Scientist: The target is a UPF0033 domain-containing protein from Thermoprotei, possibly just one domain of it: MSVGGIPVKTLDFRGEDCPGPLVKTLRELSKMEKGGKVLVLTTSKQCVDLLRQAVDAFRVAEIVVRESGGVYEILLEKTVDGGEVEPV

The starting design is a 92-residue minibinder: NKLKDFLLKIKDEEDGAEFLAENKDEILKLIEELKASGNIDDKKYEMLKMMIEELLEELEEFEELDEEEKEEYQREYAEFFKYFIRIIKKNQ

How does it sit?

Colleague: Mainly on its third and fourth helices. The binder's Met47, Met50, Met51 and Phe80 cover a hydrophobic patch that includes the target's Pro19, Val23, Leu26, Leu50 and Phe58. Its Lys43, Glu58 and Glu76 form salt bridges with the target's Asp56, Arg27 and Lys31, respectively. All structures and changes in binding here are computed, not measured.

Scientist: Substitutions are always in the binder, and the residues they touch are the target's. What about Tyr83 to Met, Arg86 to Asp and Ile87 to Tyr? Tyr83 rests on Ser30, Val60, Lys78 and Gly82, Arg86 on Glu86, and Ile87 on Phe58 and Val60.

Colleague: This variant is predicted to bind better and becomes the baseline. Met83 lies against Leu26, Phe58 and Val60, Asp86 only grazes Glu86, and Tyr87 covers Ala57 and Phe58. The binder shifts, losing its first helix's hold on Val88 and the Lys43 salt bridge, while its Lys44 hydrogen-bonds to Gln53. The new seating may help, but no single substitution can be credited.

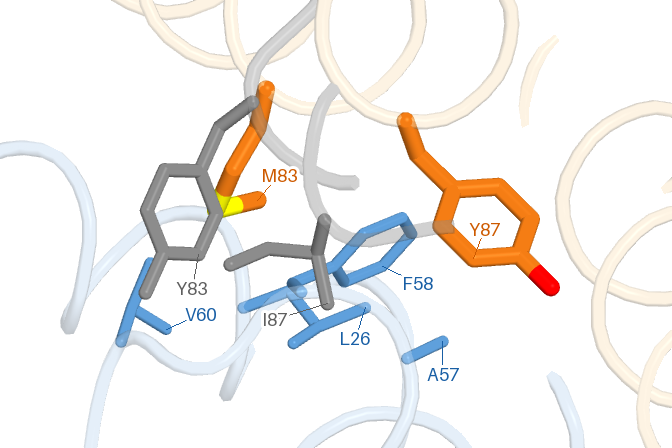
Tyr83 to Met and Ile87 to Tyr near Leu26, Ala57, Phe58 and Val60, with old side chains gray, new ones orange and target residues blue. Each close-up shows one of several predicted models, with close polar atoms joined by dashes; the description keeps to bonds found in a majority of the models.

Scientist: And Met47 to Phe with Glu54 to Ala? Met47 nestles among Leu50, Gln53, Ala54 and Phe58, while Glu54 lies across Pro19, Gly20 and Val23.

Colleague: Predicted binding is far worse. Phe47 trades Leu50 for Ala57, Ala54 of the binder reaches only Pro19, and the binder's Lys43 and Lys44 leave Gln53. The rigid ring may displace the helix, or alanine may cover too little.

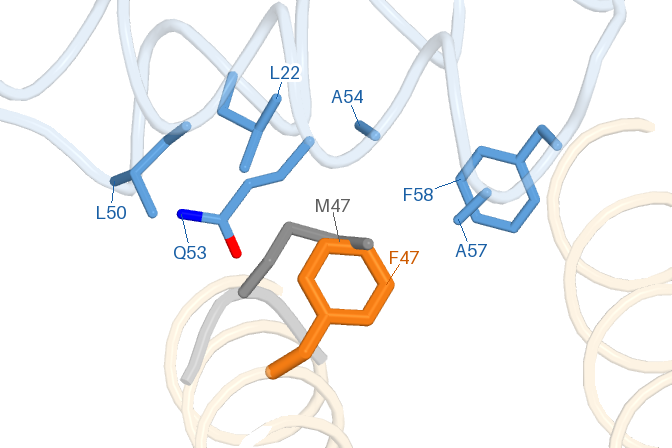
Met47 to Phe among the target's Leu50, Gln53, Ala54, Ala57 and Phe58.

Scientist: What about Met47 to Tyr alone, in that same pocket?

Colleague: It is predicted to bind far worse, with no reliable placement on the target. The pocket probably suits a flexible, nonpolar chain better than a bulky ring.

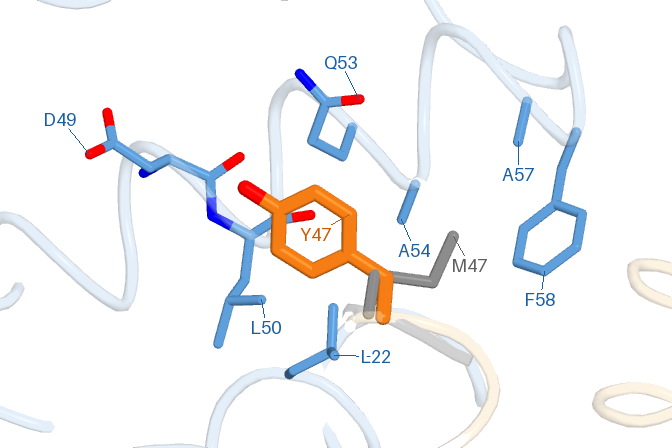
Met47 to Tyr, overlaid on the baseline pose, near the target's Leu50, Gln53, Ala54 and Phe58.

Scientist: Take Lys44 to His, Met50 to Glu and Glu54 to Asp. Lys44 bonds with Gln53 and Asp56 and touches Ala57. Met50 covers Pro19 and Leu50, and Glu54 spans Pro19, Gly20 and Val23.

Colleague: The variant is expected to bind far worse, and its position is uncertain. Burying a charge where Met50 meets nonpolar surface is a plausible cost, though either other substitution could contribute.

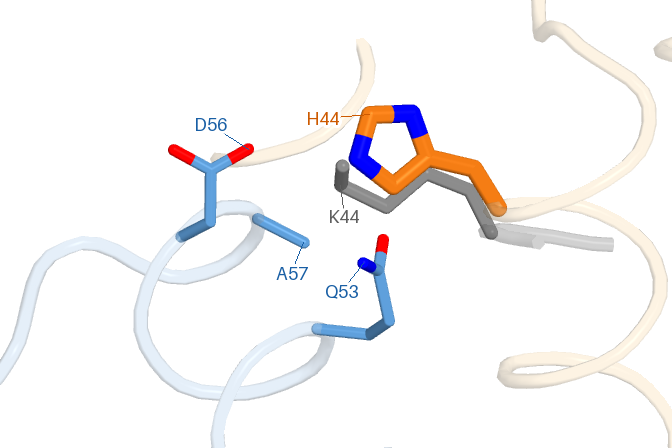
Lys44 to His beside the target's Gln53, Asp56 and Ala57.

Scientist: How about Glu54 to Tyr, Glu76 to Met and Met83 to Phe? Glu54 has those same neighbors, Glu76 touches Arg27 and pairs with Lys31, and Met83 meets Leu26, Phe58 and Val60.

Colleague: Together they are predicted to bind far worse, without a dependable pose. Methionine cannot keep the salt bridge, and tyrosine may crowd the surface around Gly20, but the effects can't be separated.

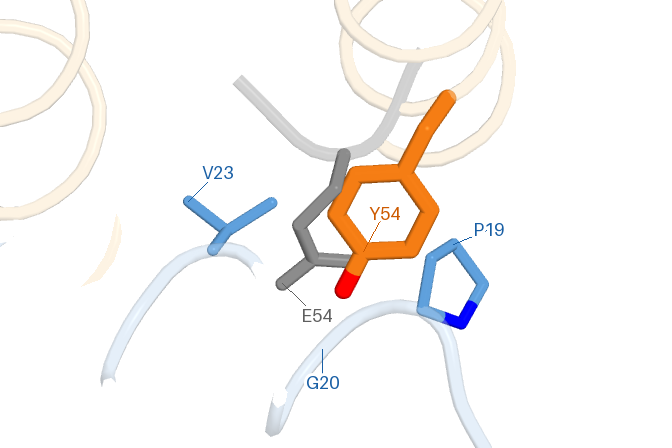
Glu54 to Tyr by the target's Pro19, Gly20 and Val23.

Scientist: Suppose Met47 to Phe comes with Leu55 to Val and Glu79 to Phe. Met47 fills its pocket, Leu55 touches Val23, and Glu79 just brushes Ser30.

Colleague: Binding is predicted to be far worse. Phe79 finds Val85, but the shorter Val55 loses Val23, and Phe47 exchanges Leu50 for Leu22. The binder's Lys43 and Lys44 again leave Gln53, which suggests that a ring at 47 unsettles that end of the helix.

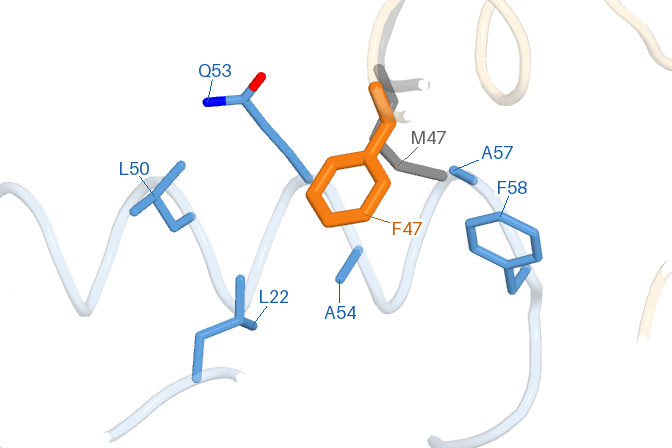
Met47 to Phe near the target's Leu22, Leu50, Gln53, Ala54 and Phe58.

Scientist: What of Glu79 to Thr and Lys90 to Arg? Glu79 hardly reaches Ser30, and Lys90 has no lasting contact.

Colleague: The pair is predicted to bind better and is carried forward. Thr79 settles against Gly83. Arg90 hydrogen-bonds to the backbone of Ala57 and lies along Arg59, despite their like charges, and the binder's Glu76 gains a salt bridge with Arg27. Arginine's long reach and flat, hydrogen-bonding tip may help, though threonine could share the credit.

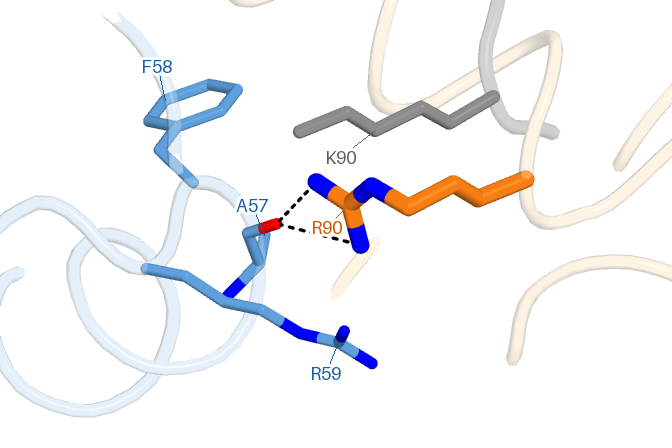
Lys90 to Arg beside the target's Ala57, Phe58 and Arg59.

Scientist: Then Met50 to Lys, Tyr87 to Leu and Arg90 to Tyr? Met50 sits on Pro19 and Leu50, Tyr87 on Ala57 and Phe58, and Arg90 holds Ala57 and Arg59.

Colleague: That variant is predicted to bind far worse and has no convincing placement. Both charges tried at 50 now accompany large losses, consistent with a nonpolar site, although removing Tyr87 and Arg90 may matter as much.

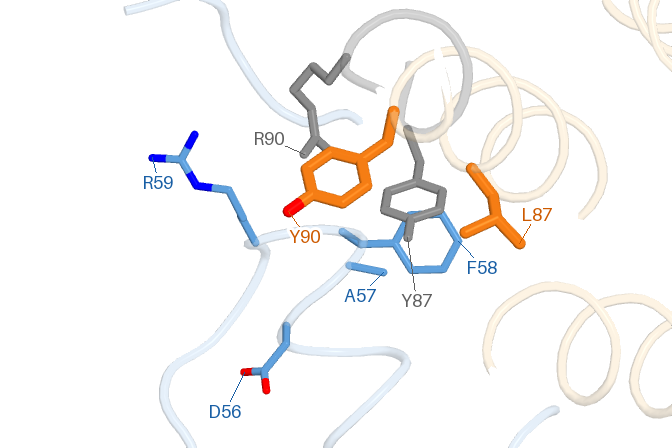
Arg90 to Tyr and Tyr87 to Leu near the target's Asp56, Ala57, Phe58 and Arg59.

Scientist: And Tyr73 to Ile? The tyrosine makes no consistent contact.

Colleague: It is predicted to bind about the same, so the baseline keeps tyrosine. Isoleucine doesn't engage the target either, which probably explains the indifference.

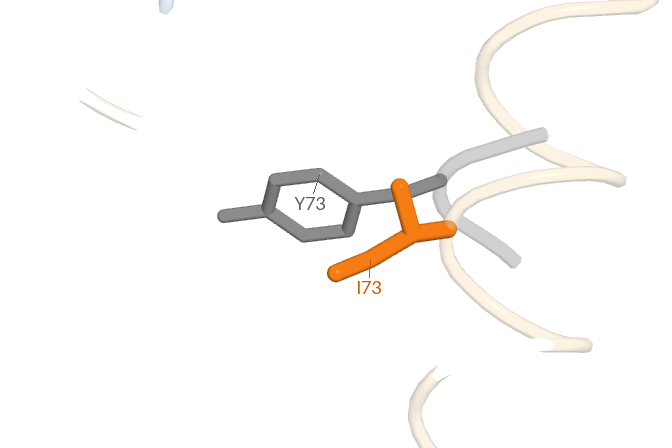
Tyr73 to Ile, with no target residue close enough to draw.

Scientist: Consider Met51 to Ser, Glu54 to Pro and Asp86 to Arg. In this baseline, Met51 touches Phe58, Glu54 covers Pro19, Gly20 and Val23, and Asp86 meets Val85.

Colleague: The variant is predicted to bind worse. Arg86 forms a salt bridge with Glu86, but Ser51 only skims Leu22, Val23 and Leu26, and Pro54 loses Gly20. Serine probably leaves hydrophobic space unfilled, and proline tends to strain a helix.

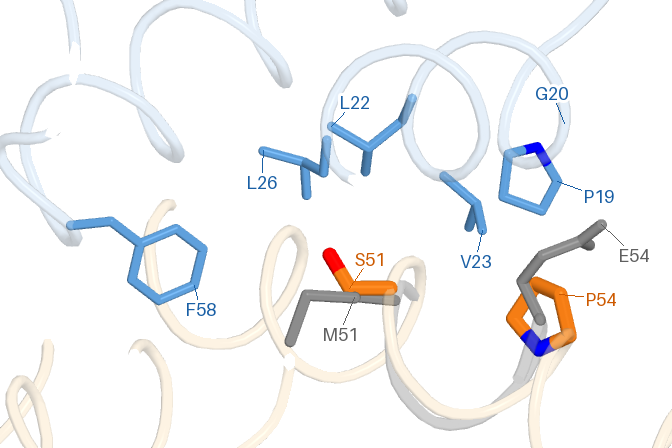
Glu54 to Pro and Met51 to Ser facing the target's Pro19, Val23, Leu26 and Phe58.

Scientist: What about Met83 to Tyr, restoring the starting residue? Met83 currently touches Phe58 and Val85.

Colleague: Predicted binding is better, and this becomes the baseline. Tyr83 keeps both contacts and adds Val60, so its broad ring probably fills the site more fully. The earlier gain with Met83 may therefore have come from the accompanying substitutions.

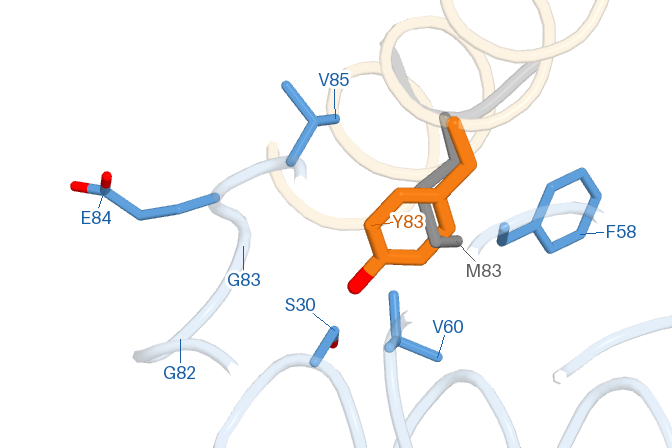
Met83 to Tyr among the target's Ser30, Phe58, Val60 and Val85.

Scientist: And Lys43 to Thr? Lys43 leans on Gln53.

Colleague: This one is predicted to bind far worse, with no trustworthy pose. Short, branched threonine has less reach and suits helices less well, but one modest contact doesn't explain so large a drop.

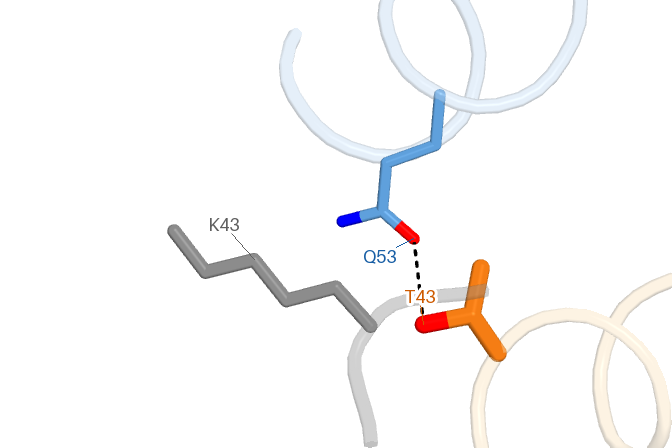
Lys43 to Thr next to the target's Gln53.

Scientist: How do Glu54 to Arg, Glu58 to Gln and Arg90 to Lys fare? Glu54 spans Pro19, Gly20 and Val23, Glu58 pairs with Arg27, and Arg90 holds Ala57 and Arg59.

Colleague: They are expected to bind far worse. The binder shifts, Arg54 keeps only Pro19, Gln58 merely grazes Pro19, and Lys90 has no stable partner. Losing polar anchors on both helices probably loosens the fit.

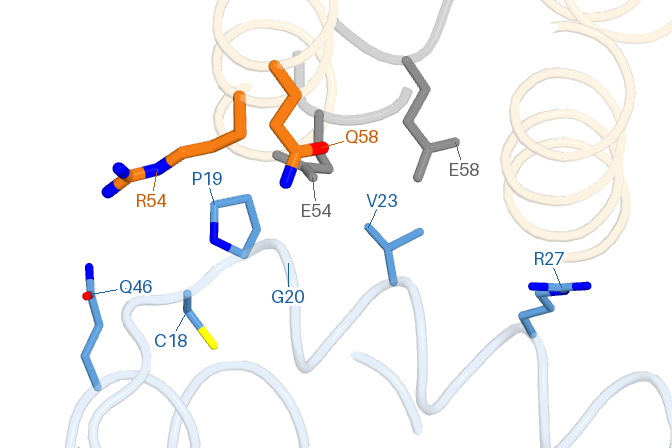
Glu54 to Arg and Glu58 to Gln near the target's Pro19, Gly20, Val23 and Arg27.

Scientist: What about Met51 to Leu with Lys82 to Ser? Met51 rests on Phe58, and Lys82 lightly brushes Gly83 and Val85.

Colleague: The prediction is that it binds worse. Yet Leu51 touches Leu22, Val23, Leu26 and Phe58, and Ser82 hydrogen-bonds to the backbone of Gly83. The contacts don't account for the loss, though branched leucine may fit less comfortably than methionine.

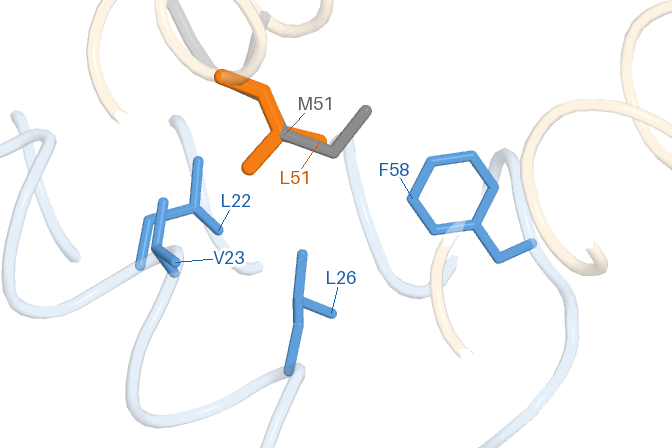
Met51 to Leu among the target's Leu22, Val23, Leu26 and Phe58.

Scientist: Take Lys44 to Ile, Phe80 to Ile and Asp86 to Asn. Lys44 bonds with Gln53 and Asp56 and touches Ala57. Phe80 covers Val23, Leu26 and Arg27, and Asp86 meets Val85.

Colleague: This variant is predicted to bind better and is the new baseline. Ile44 touches just Ala57, Ile80 keeps Leu26 and Arg27, and Asn86 adds a hydrogen bond to the backbone of Glu86. The binder's Met47 trades Phe58 for Leu22, and its Met51 gains Leu26. Closer packing, or removing a negative charge near Glu86, may outweigh the lost lysine bonds.

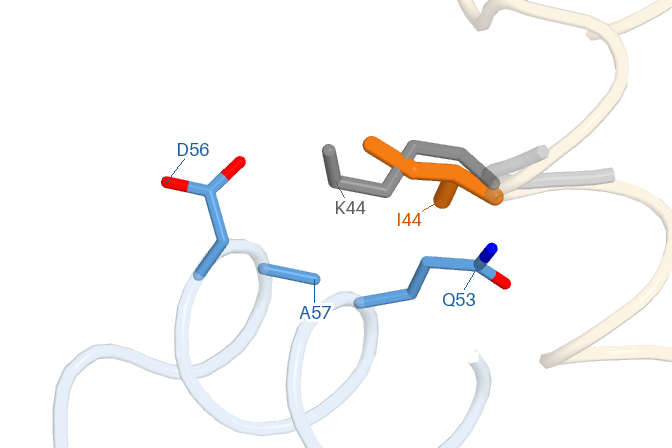
Lys44 to Ile beside the target's Gln53, Asp56 and Ala57.

Scientist: And Glu58 to Gln with Tyr77 to Phe? Glu58 forms a salt bridge with Arg27, which Tyr77 only just reaches.

Colleague: Binding is predicted to be worse. Gln58 hydrogen-bonds to Arg27, Phe77 has no regular contact, and the binder's Tyr83 loses a hydrogen bond to Lys78. A neutral amide probably holds arginine less firmly than a carboxylate does, though Phe77 may contribute.

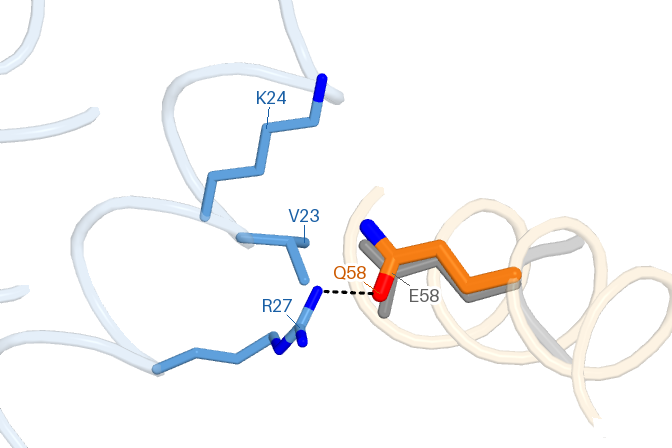
Glu58 to Gln near the target's Val23, Lys24 and Arg27.

Scientist: What about Ile44 to Val, Glu54 to Asp and Glu58 to Lys? Ile44 touches Ala57, Glu54 lies over Pro19, Gly20 and Val23, and Glu58 pairs with Arg27.

Colleague: They are predicted to bind far worse. Val44 scarcely reaches Ala57, Asp54 retains only Pro19, and Lys58 finds no partner. The binder's Leu48 and Met51 also leave Phe58. Shorter chains and a positive charge facing Arg27 probably weaken the third helix's grip.

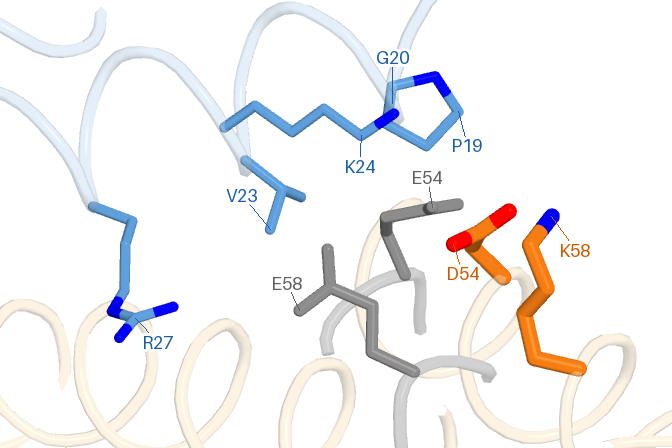
Glu54 to Asp and Glu58 to Lys near the target's Pro19, Gly20, Val23 and Arg27.

Scientist: Which design is best overall?

Colleague: The baseline carrying Ile44, Thr79, Ile80, Asn86, Tyr87 and Arg90. It is predicted to bind far better than the start, with a confidently modelled interface: NKLKDFLLKIKDEEDGAEFLAENKDEILKLIEELKASGNIDDKIYEMLKMMIEELLEELEEFEELDEEEKEEYQREYATIFKYFINYIKRNQ

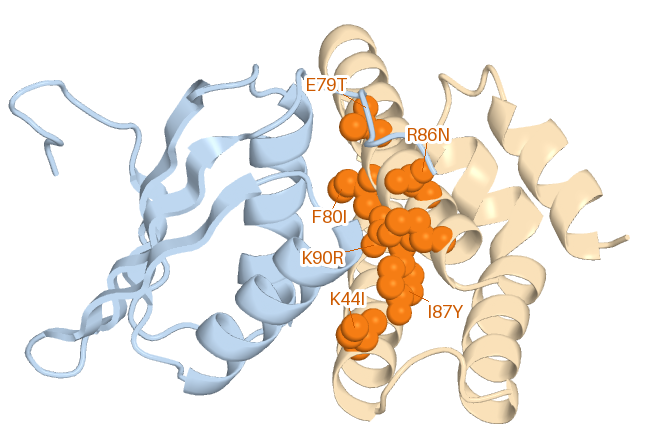
The final complex, with the target pale blue, the binder pale orange and side chains that differ from the start as orange spheres.

Scientist: So what does this target want from a binder?

Colleague: The predictions favor flexible, nonpolar methionines at binder positions 47, 50 and 51, covering the target's Pro19, Leu22, Leu26, Leu50 and Phe58. They favor Glu54 across Pro19, Gly20 and Val23, and glutamates at 58 and 76 facing Arg27 and Lys31. Tyrosines at 83 and 87 flank the target's Phe58, Arg90 reaches the backbone of its Ala57, and Lys43 rests on its Gln53. Isoleucines at 44 and 80, Thr79 and Asn86 complete the favored set.

They disfavor rings at 47, threonine at 43, charges at 50, replacing Glu54 and removing the negative charge at 58. The clearest evidence is for Lys43, Met47 and Tyr83, each compared through a single substitution, while the other preferences are inferred from combinations.